# A minibinder against a methionine-rich patch of a YtkA-like protein

A methionine, paired with another on an exposed loop, marks this site on a YtkA-like domain-containing protein from Anaerobacillus. Lysines and more methionines lie nearby. All structures and binding effects described here were computed by a model, and none was measured.

Target sequence: MRKFNLFMTFFIMVMVVTGCSTSNPPAEVQVTFLDDGQTISTNDFHTYTVQIKNKDGLALDVESVYMFMNMKMMNHPIEGTMNKVDTGLYEIDLPLAMSGDWYVDVSVTYKGETIVYEDFSITAEGPKQMEWMKGFNKDHK

Starting binder, 94 residues: SLSEKEDEIMDKIFDLIKAKFVEEFEKLLEEGVEEVSDDELDEMFEEAWDESSKEYKKKLSEEAYDEVYDLLKDYFGYNSHFLFKKLKEELESN

Predicted structure:
């Protein structure tokens, strides 16, 4: 989510028309999904990377980062808690079940509040992986 | 354990079955159907399987044919309610 989105996008935003109560202040957490828009093979696990920064562009440690991926029309939820590999830098190895467009949600917990960042996607290419067709959760595997 | 060629055939049959489910669900939604029973979904799968697999049956060993059937039946048994729900949501949002 970008702080510049005019249609009620800041913090907690969803929704119905509400607003937004916090008068459009600068975003305290900036989330970048480094694999956004990329084409990823279904042949193997891929390492996904998220970068977290504060409003001043400096790397920021948060309490947790959780990645959730799925397709809009077919249910293969692929997910897990990301591992911190450096200040503000989080990684996770996840598989993909089939080719097509996948949405990616990144949930960040910071100062006791969880915000979901939803504008990310990848494109999967390659054969169907029947092992993952019912989903995969790295935290449960 | 399917060979690479048999996996490619399964991918093709999968796509054909999905297209038949989408086509049938769109008809049901146009008729105002709110829910589809497990029995109806099972019948839809069997018909879609018969139609979609027939041109590939001679290209698969008997063992591979049965394995592809089992994998796809399990997948569509798991996903077909979700697919109906998502198609209904998409129609209602337009």
């Amino acid at each position: 989510m970008r702080k510049f989105n005019l249609f009620m996008t800041f913090f907690i935003m969803v929704m119905v028309v509400t607003g937004c109560s916090t008068s459009n202040p600068p975003a305290e957490v900036q989330v970048t999904f480094l694999d956004d828009g990329q084409t990823i093979s279904t042949n193997d696990f891929h390492t996904y990377t998220v970068q977290i920064k504060n409003k001043d562009g400096l790397a920021l440690d948060v309490e947790s980062v959780y990645m959730f991926m799925n397709m809009k029309m077919m249910n293969h939820p692929i997910e897990g808690t990301m591992n911190k590999v450096d200040t503000g830098l989080y990684e996770i190895d996840l598989p993909l079940a089939m080719s097509g467009d996948w949405y990616v949600d990144v949930s960040v917990t910071y100062k006791g509040e969880t915000i979901v960042y939803e504008d990310f996607s990848i494109t999967a290419e390659g054969p169907k992986q029947m092992e993952w067709m019912k989903g995969f959760n790295k935290d449960h595997k | 354990s399917l060979s690479e060629k048999e996996d490619e055939i399964m991918d093709k049959i999968f796509d054909l079955i999905k297209a038949k489910f989408v086509e049938e669900f769109e008809k049901l939604l146009e008729e105002g159907v709110e829910e589809v029973s497990d029995d109806e979904l099972d019948e839809m799968f069997e018909e879609a399987w018969d139609e979609s697999s027939k041109e590939y049956k001679k290209k698969l060993s008997e063992e591979a044919y049965d394995e592809v059937y089992d994998l796809l039946k399990d997948y569509f048994g798991y996903n077909s309610h979700f697919l109906f729900k998502k198609l209904k949501e998409e129609l209602e949002s337009n």

Binder helix 1 lay against target Met74, Lys128, Met130 and Met133, while helix 3 followed the target's Met73–His76 loop and reached its Lys134. Each design was compared with the reference, the best binder up to that point. Below, residues belong to the binder unless assigned to the target.

## Helix 3 and the methionine loop

The first mutation, K86Q, replaced a helix 3 lysine that rested on target Met73. It was predicted to be helpful and was carried forward. Gln86 kept that contact, and Tyr78 gained a hydrogen bond to the backbone of target Asn75. Shedding a positive charge near target Lys72 may have eased repulsion.

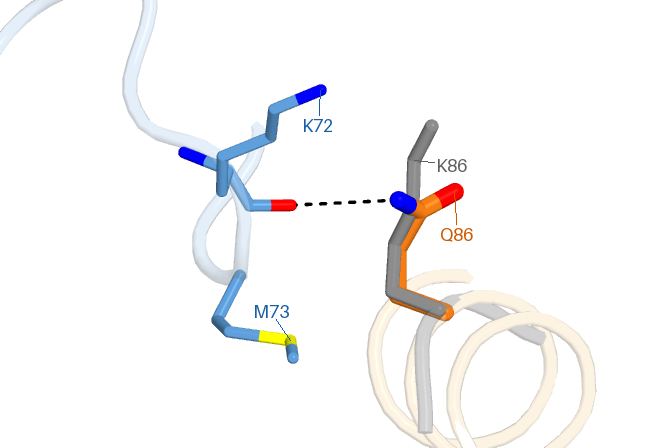
K86Q beside target Lys72 and Met73, with the old side chain gray, the new one orange and target residues blue. Dashes in these pictures mark polar contacts in a single prediction; the text follows the consensus of the predictions, so the two can differ.

F82Y added a hydroxyl to the ring lying across target Met73, Met74 and Asn75. This was predicted to impair binding severely, and the model could not place the binder reliably. A polar tip may be costly to bury here.

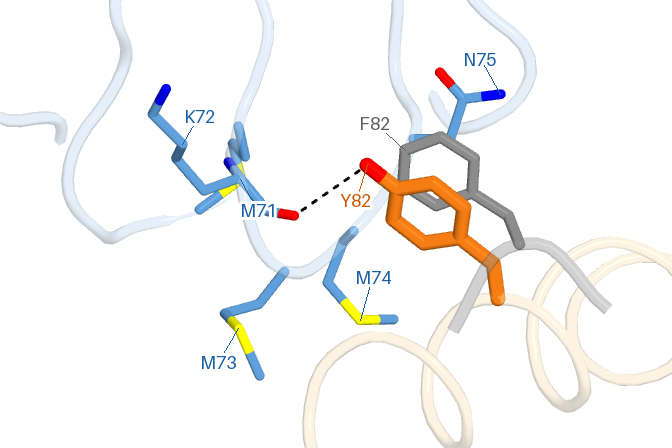
F82Y with target residues Met71 through Asn75.

Asn79 touched target Met74 and hydrogen-bonded to the backbone of target Asn75. With N79D, the design came out ahead in the prediction and became the reference. Asp79 kept only the hydrogen bond, while Asp11 gained a salt bridge to target Lys128. A carboxylate is a strong hydrogen-bond acceptor, and its charge may suit this lysine-bearing site.

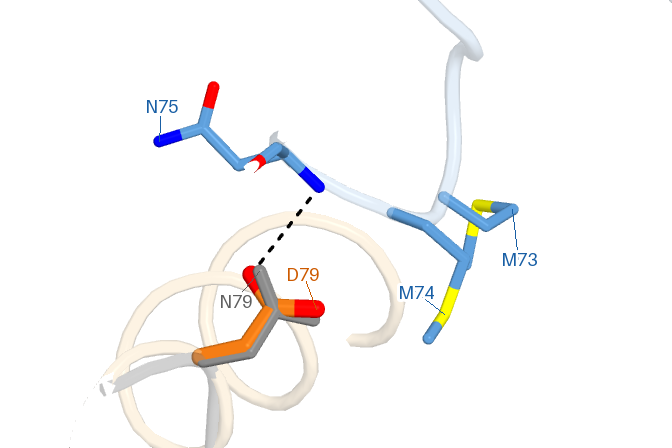
N79D near target Met73, Met74 and Asn75, with the old binder laid onto the new pose.

F82W enlarged the ring spanning target Met73 to Asn75, and the accompanying E90N changed a residue that grazed target Met73. The pair was expected to hurt. Trp82 lost target Met73, Asn90 only brushed the loop, and Gln86 lost a hydrogen bond to the backbone of target Lys72, although Leu71 reached target Met130. The larger ring may have fitted poorly, but neither mutation was tested alone.

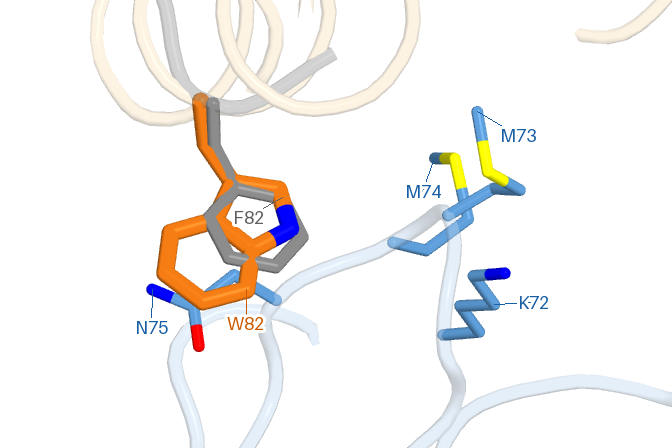
F82W with target residues Lys72 through Asn75.

## Helix 1 and the far end of helix 3

I9K altered a helix 1 residue with no lasting target contact. It was predicted to be neutral and was not kept. Lys9 also stayed clear of the target, which probably explains the tolerance.

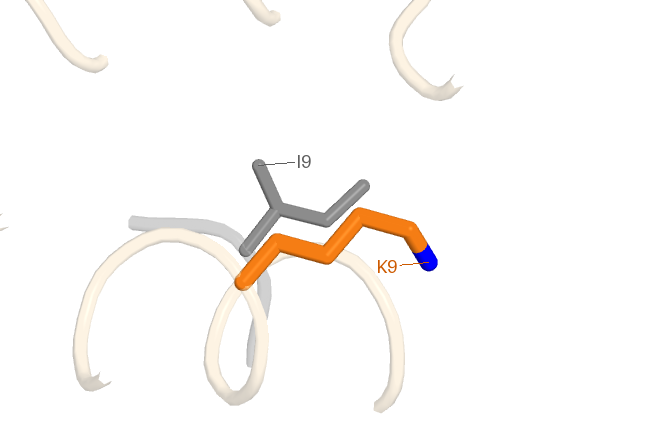
I9K, with no target residue close enough to draw.

Phe14, also on helix 1, packed against target Met74, Lys128 and Met133. F14L was predicted to be strongly deleterious, leaving no trustworthy pose. Leucine is hydrophobic too, but probably lacked the reach and flat face to join both stretches of the target.

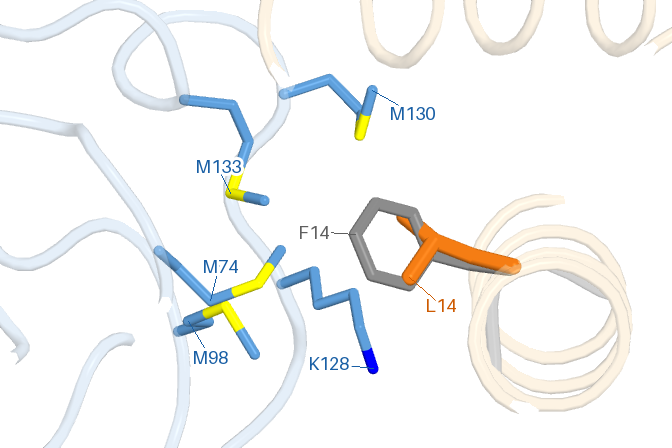
F14L, laid onto the earlier pose, among target Met74, Met98, Lys128, Met130 and Met133.

On helix 3, L87Y replaced a leucine that leaned on target Met73. The design came out far behind in the prediction. Tyr87 still touched that methionine, so the contacts offer no explanation, though its bulk may have been awkward.

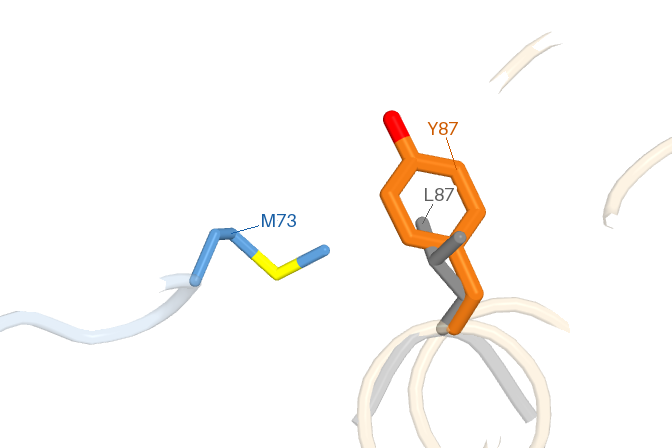
L87Y beside target Met73, with the old binder laid onto the new pose.

## Polar contacts and the outlying helix 2

Asp15 on helix 1 formed a salt bridge with target Lys128. D15A was predicted to be very harmful. Ala15 made no stable contact, and although Glu90 now packed on target Met73, this apparently could not make up for the lost charge pair.

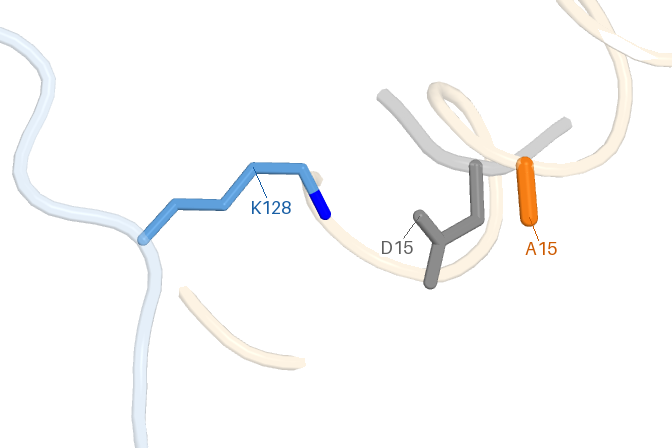
D15A opposite target Lys128.

D79M exchanged the aspartate bonded to the backbone of target Asn75 for a hydrophobic chain. It was expected to hurt badly. Met79 packed on target Met74 and Asn75 without the hydrogen bond. Both asparagine and aspartate had made that bond, suggesting that it mattered more here than packing.

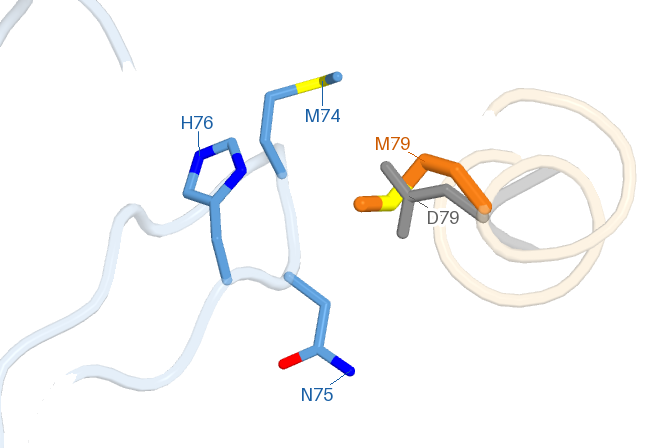
D79M near target Met74, Asn75 and His76, with the old binder laid onto the new pose.

D38M changed a helix 2 residue that had no regular contact with the target. The mutation was predicted to impair binding greatly, and no reliable complex emerged. Interface contacts do not account for this.

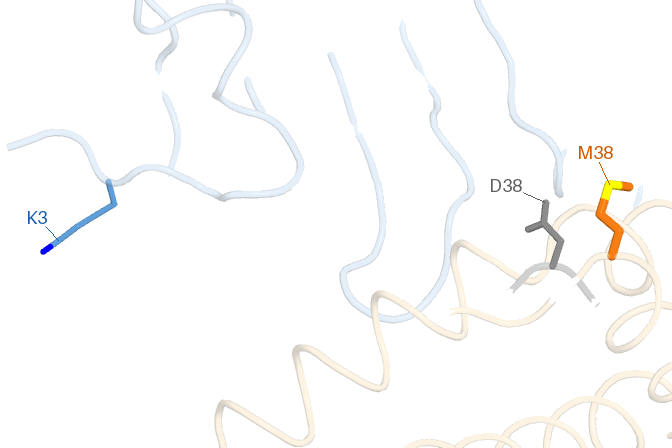
D38M with target Lys3.

## Aromatic side chains around the methionines

Lys18 on helix 1 lay against target Met74. K18W was predicted to be harmless, but offered no gain and was dropped. Trp18 touched both target Met73 and Met74, while Asp11 lost its salt bridge and Tyr75 lost target Met74. Gains and losses may have cancelled.

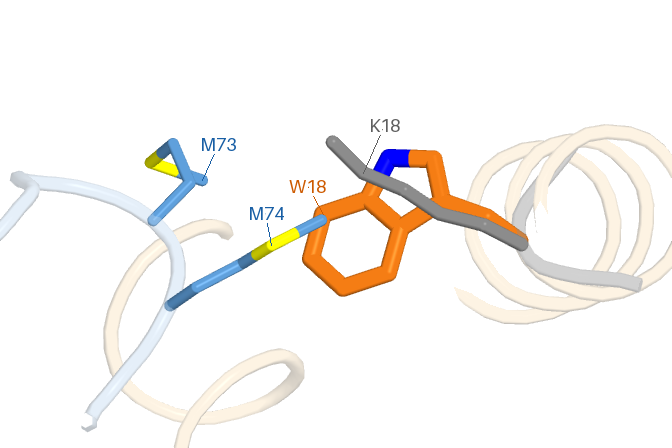
K18W beside target Met73 and Met74.

Two helix 3 mutations came together: Y75M, where tyrosine touched target Met74 and Met133, and F82Y, where phenylalanine covered target Met73 to Asn75. The prediction put this design far behind. Met75 packed on target Met130 and Met133, Tyr82 retained the loop contacts, and Phe14 reached target Met98. However, Tyr78 and Asp79 lost their hydrogen bonds to target Asn75. F82Y had already fared poorly alone, so the effect of Y75M remained unclear.

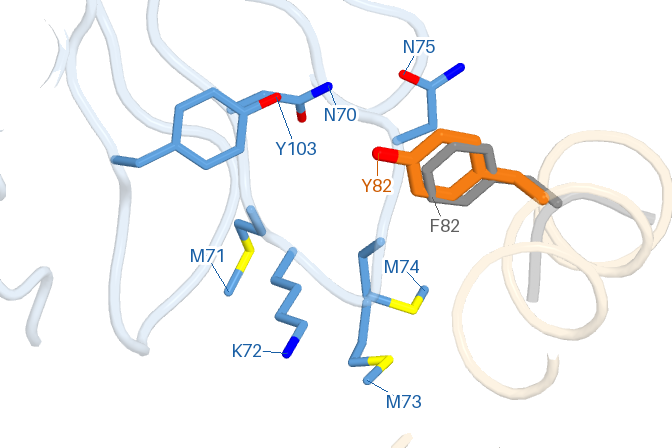
F82Y with target Asn70 through Asn75 and Tyr103.

F14Y put a hydroxyl on the ring touching target Met74, Lys128 and Met133. It was predicted to be deleterious, though less so than leucine had been. Tyr14 traded target Met74 for Met98, and Leu71 reached target Met130. Keeping the ring probably preserved part of the fit, while the hydroxyl may have shifted it.

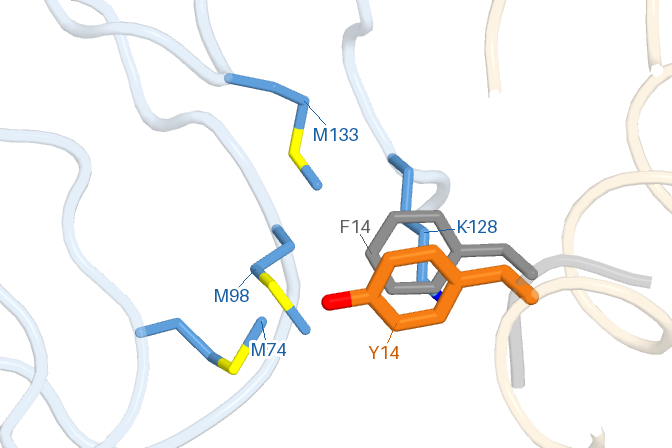
F14Y among target Met74, Met98, Lys128 and Met133.

## A binder loop and the edge of the site

Glu35, in a binder loop, had no persistent target contact. E35W was predicted to be highly harmful, and the binder's placement became uncertain. The contacts give no reason, though an effect on the binder's own fold is possible.

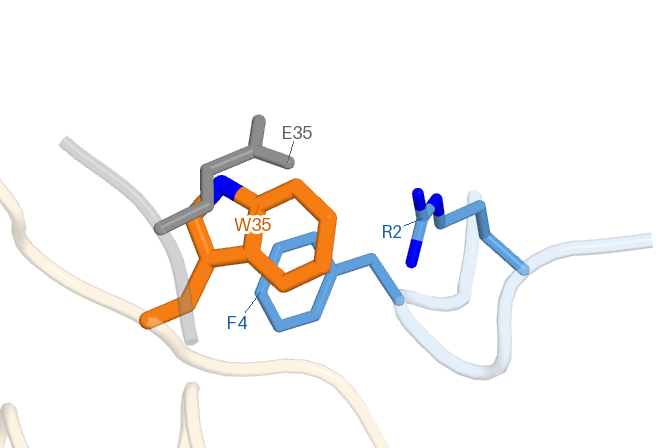
E35W, laid onto the earlier pose, with target Arg2 and Phe4.

L83Y replaced a helix 3 leucine in contact with target Met73. Binding was expected to suffer greatly. Tyr83 packed on target Met74 instead, suggesting that the larger side chain could not occupy the leucine's place.

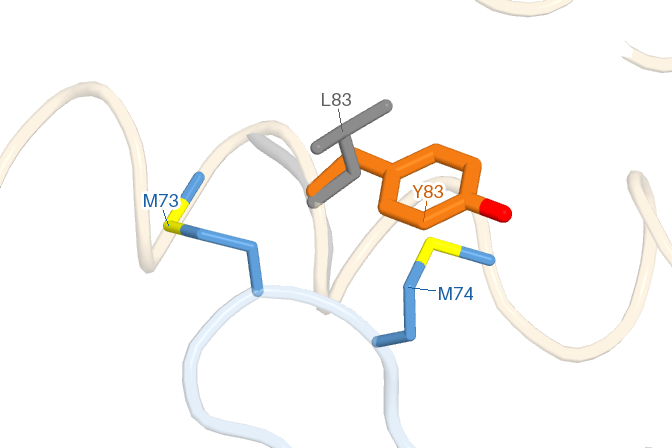
L83Y near target Met73 and Met74, with the old binder laid onto the new pose.

## Between target Lys128 and the methionine loop

D11S and K18F were introduced together on helix 1. Asp11 had engaged target Lys128 through packing, a salt bridge and a backbone hydrogen bond, and Lys18 had touched target Met74. The combination was predicted to be beneficial and became the reference. Ser11 hydrogen-bonded to target Lys128, and Phe18 packed on target Met74, which Tyr75 no longer touched. Aromatic rings often suit methionine, but tryptophan here had brought no gain, and neither mutation can be credited separately.

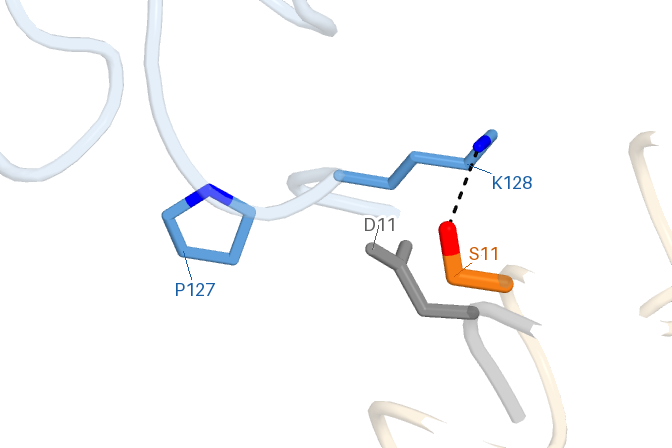
D11S beside target Pro127 and Lys128.

F82Q replaced the ring over target Met73, Met74 and Asn75 with a flexible amide. It was predicted to impair binding sharply. Gln82 only skimmed target Asn75, and Gln86 lost its bond to the backbone of target Lys72. The loop seemed to need a broad nonpolar surface.

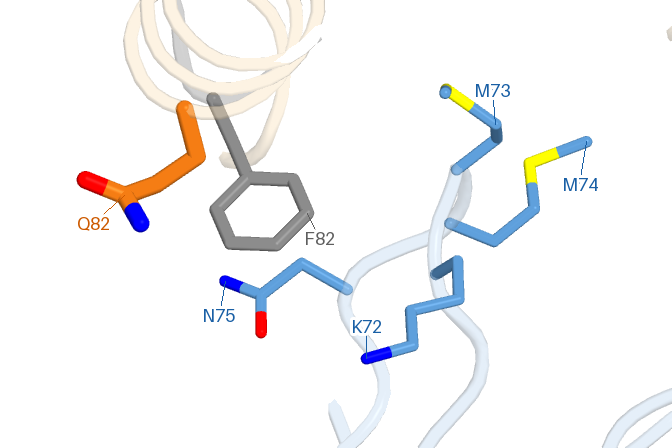
F82Q with target residues Lys72 through Asn75.

F14Y and F82Y were combined, altering the ring against target Met74, Lys128 and Met133 and the ring over target Met73 to Asn75. The design came out far behind in the prediction. Tyr82 kept its packing and added a hydrogen bond to the backbone of target Lys72, and Ser11 packed on target Lys128. Yet Tyr14 lost target Met74, and Tyr78 stopped packing on target Asn75. As in the single mutants, the hydroxyls probably disturbed a close fit.

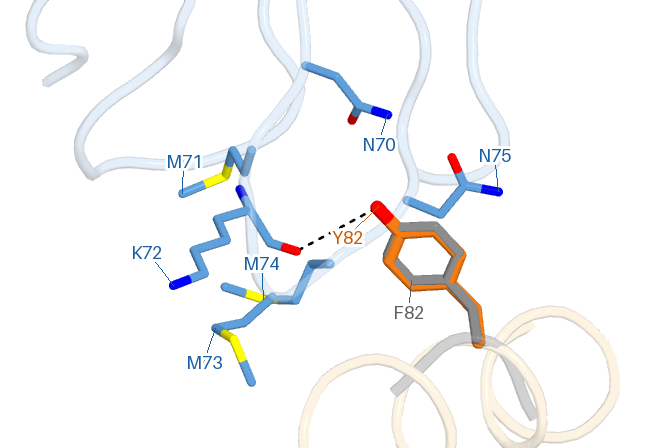
F82Y with target residues Asn70 through Asn75.

## The whole interface

The best design carried K86Q, N79D, D11S and K18F. It came out far ahead of the starting binder in the prediction, with a confidently modelled interface.

Final binder: SLSEKEDEIMSKIFDLIFAKFVEEFEKLLEEGVEEVSDDELDEMFEEAWDESSKEYKKKLSEEAYDEVYDLLKDYFGYDSHFLFKQLKEELESN

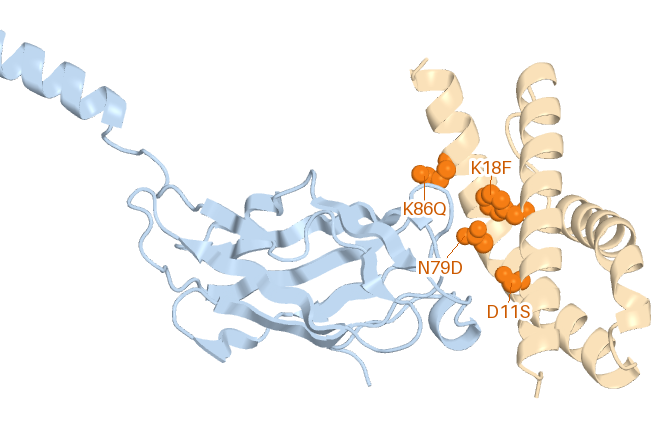
The final complex, with the target pale blue, the binder pale orange and the mutated side chains as orange spheres.

The predictions favor phenylalanine at binder positions 14 and 82, both against target Met74, and leucine over tyrosine at 83 and 87, against target Met73. Phe18 joined this hydrophobic cluster, though its own contribution was not isolated.

Around that core, they favor Asp15 paired with target Lys128, Asp79 bonded to the backbone of target Asn75, and glutamine over lysine at 86. Ser11 sufficed beside target Lys128 when accompanied by Phe18. Met10 and Tyr75 covered target Met130 and Met133, Asp74 paired with target Lys134, and Tyr78 bonded to target Asn75 and Lys134, but none of these binder residues was varied alone.

The predictions argue against shrinking or hydroxylating the rings at 14 and 82, removing the polar contacts at 15 and 79, and placing large hydrophobic residues at 35 or 38, even though those two positions lay outside the interface.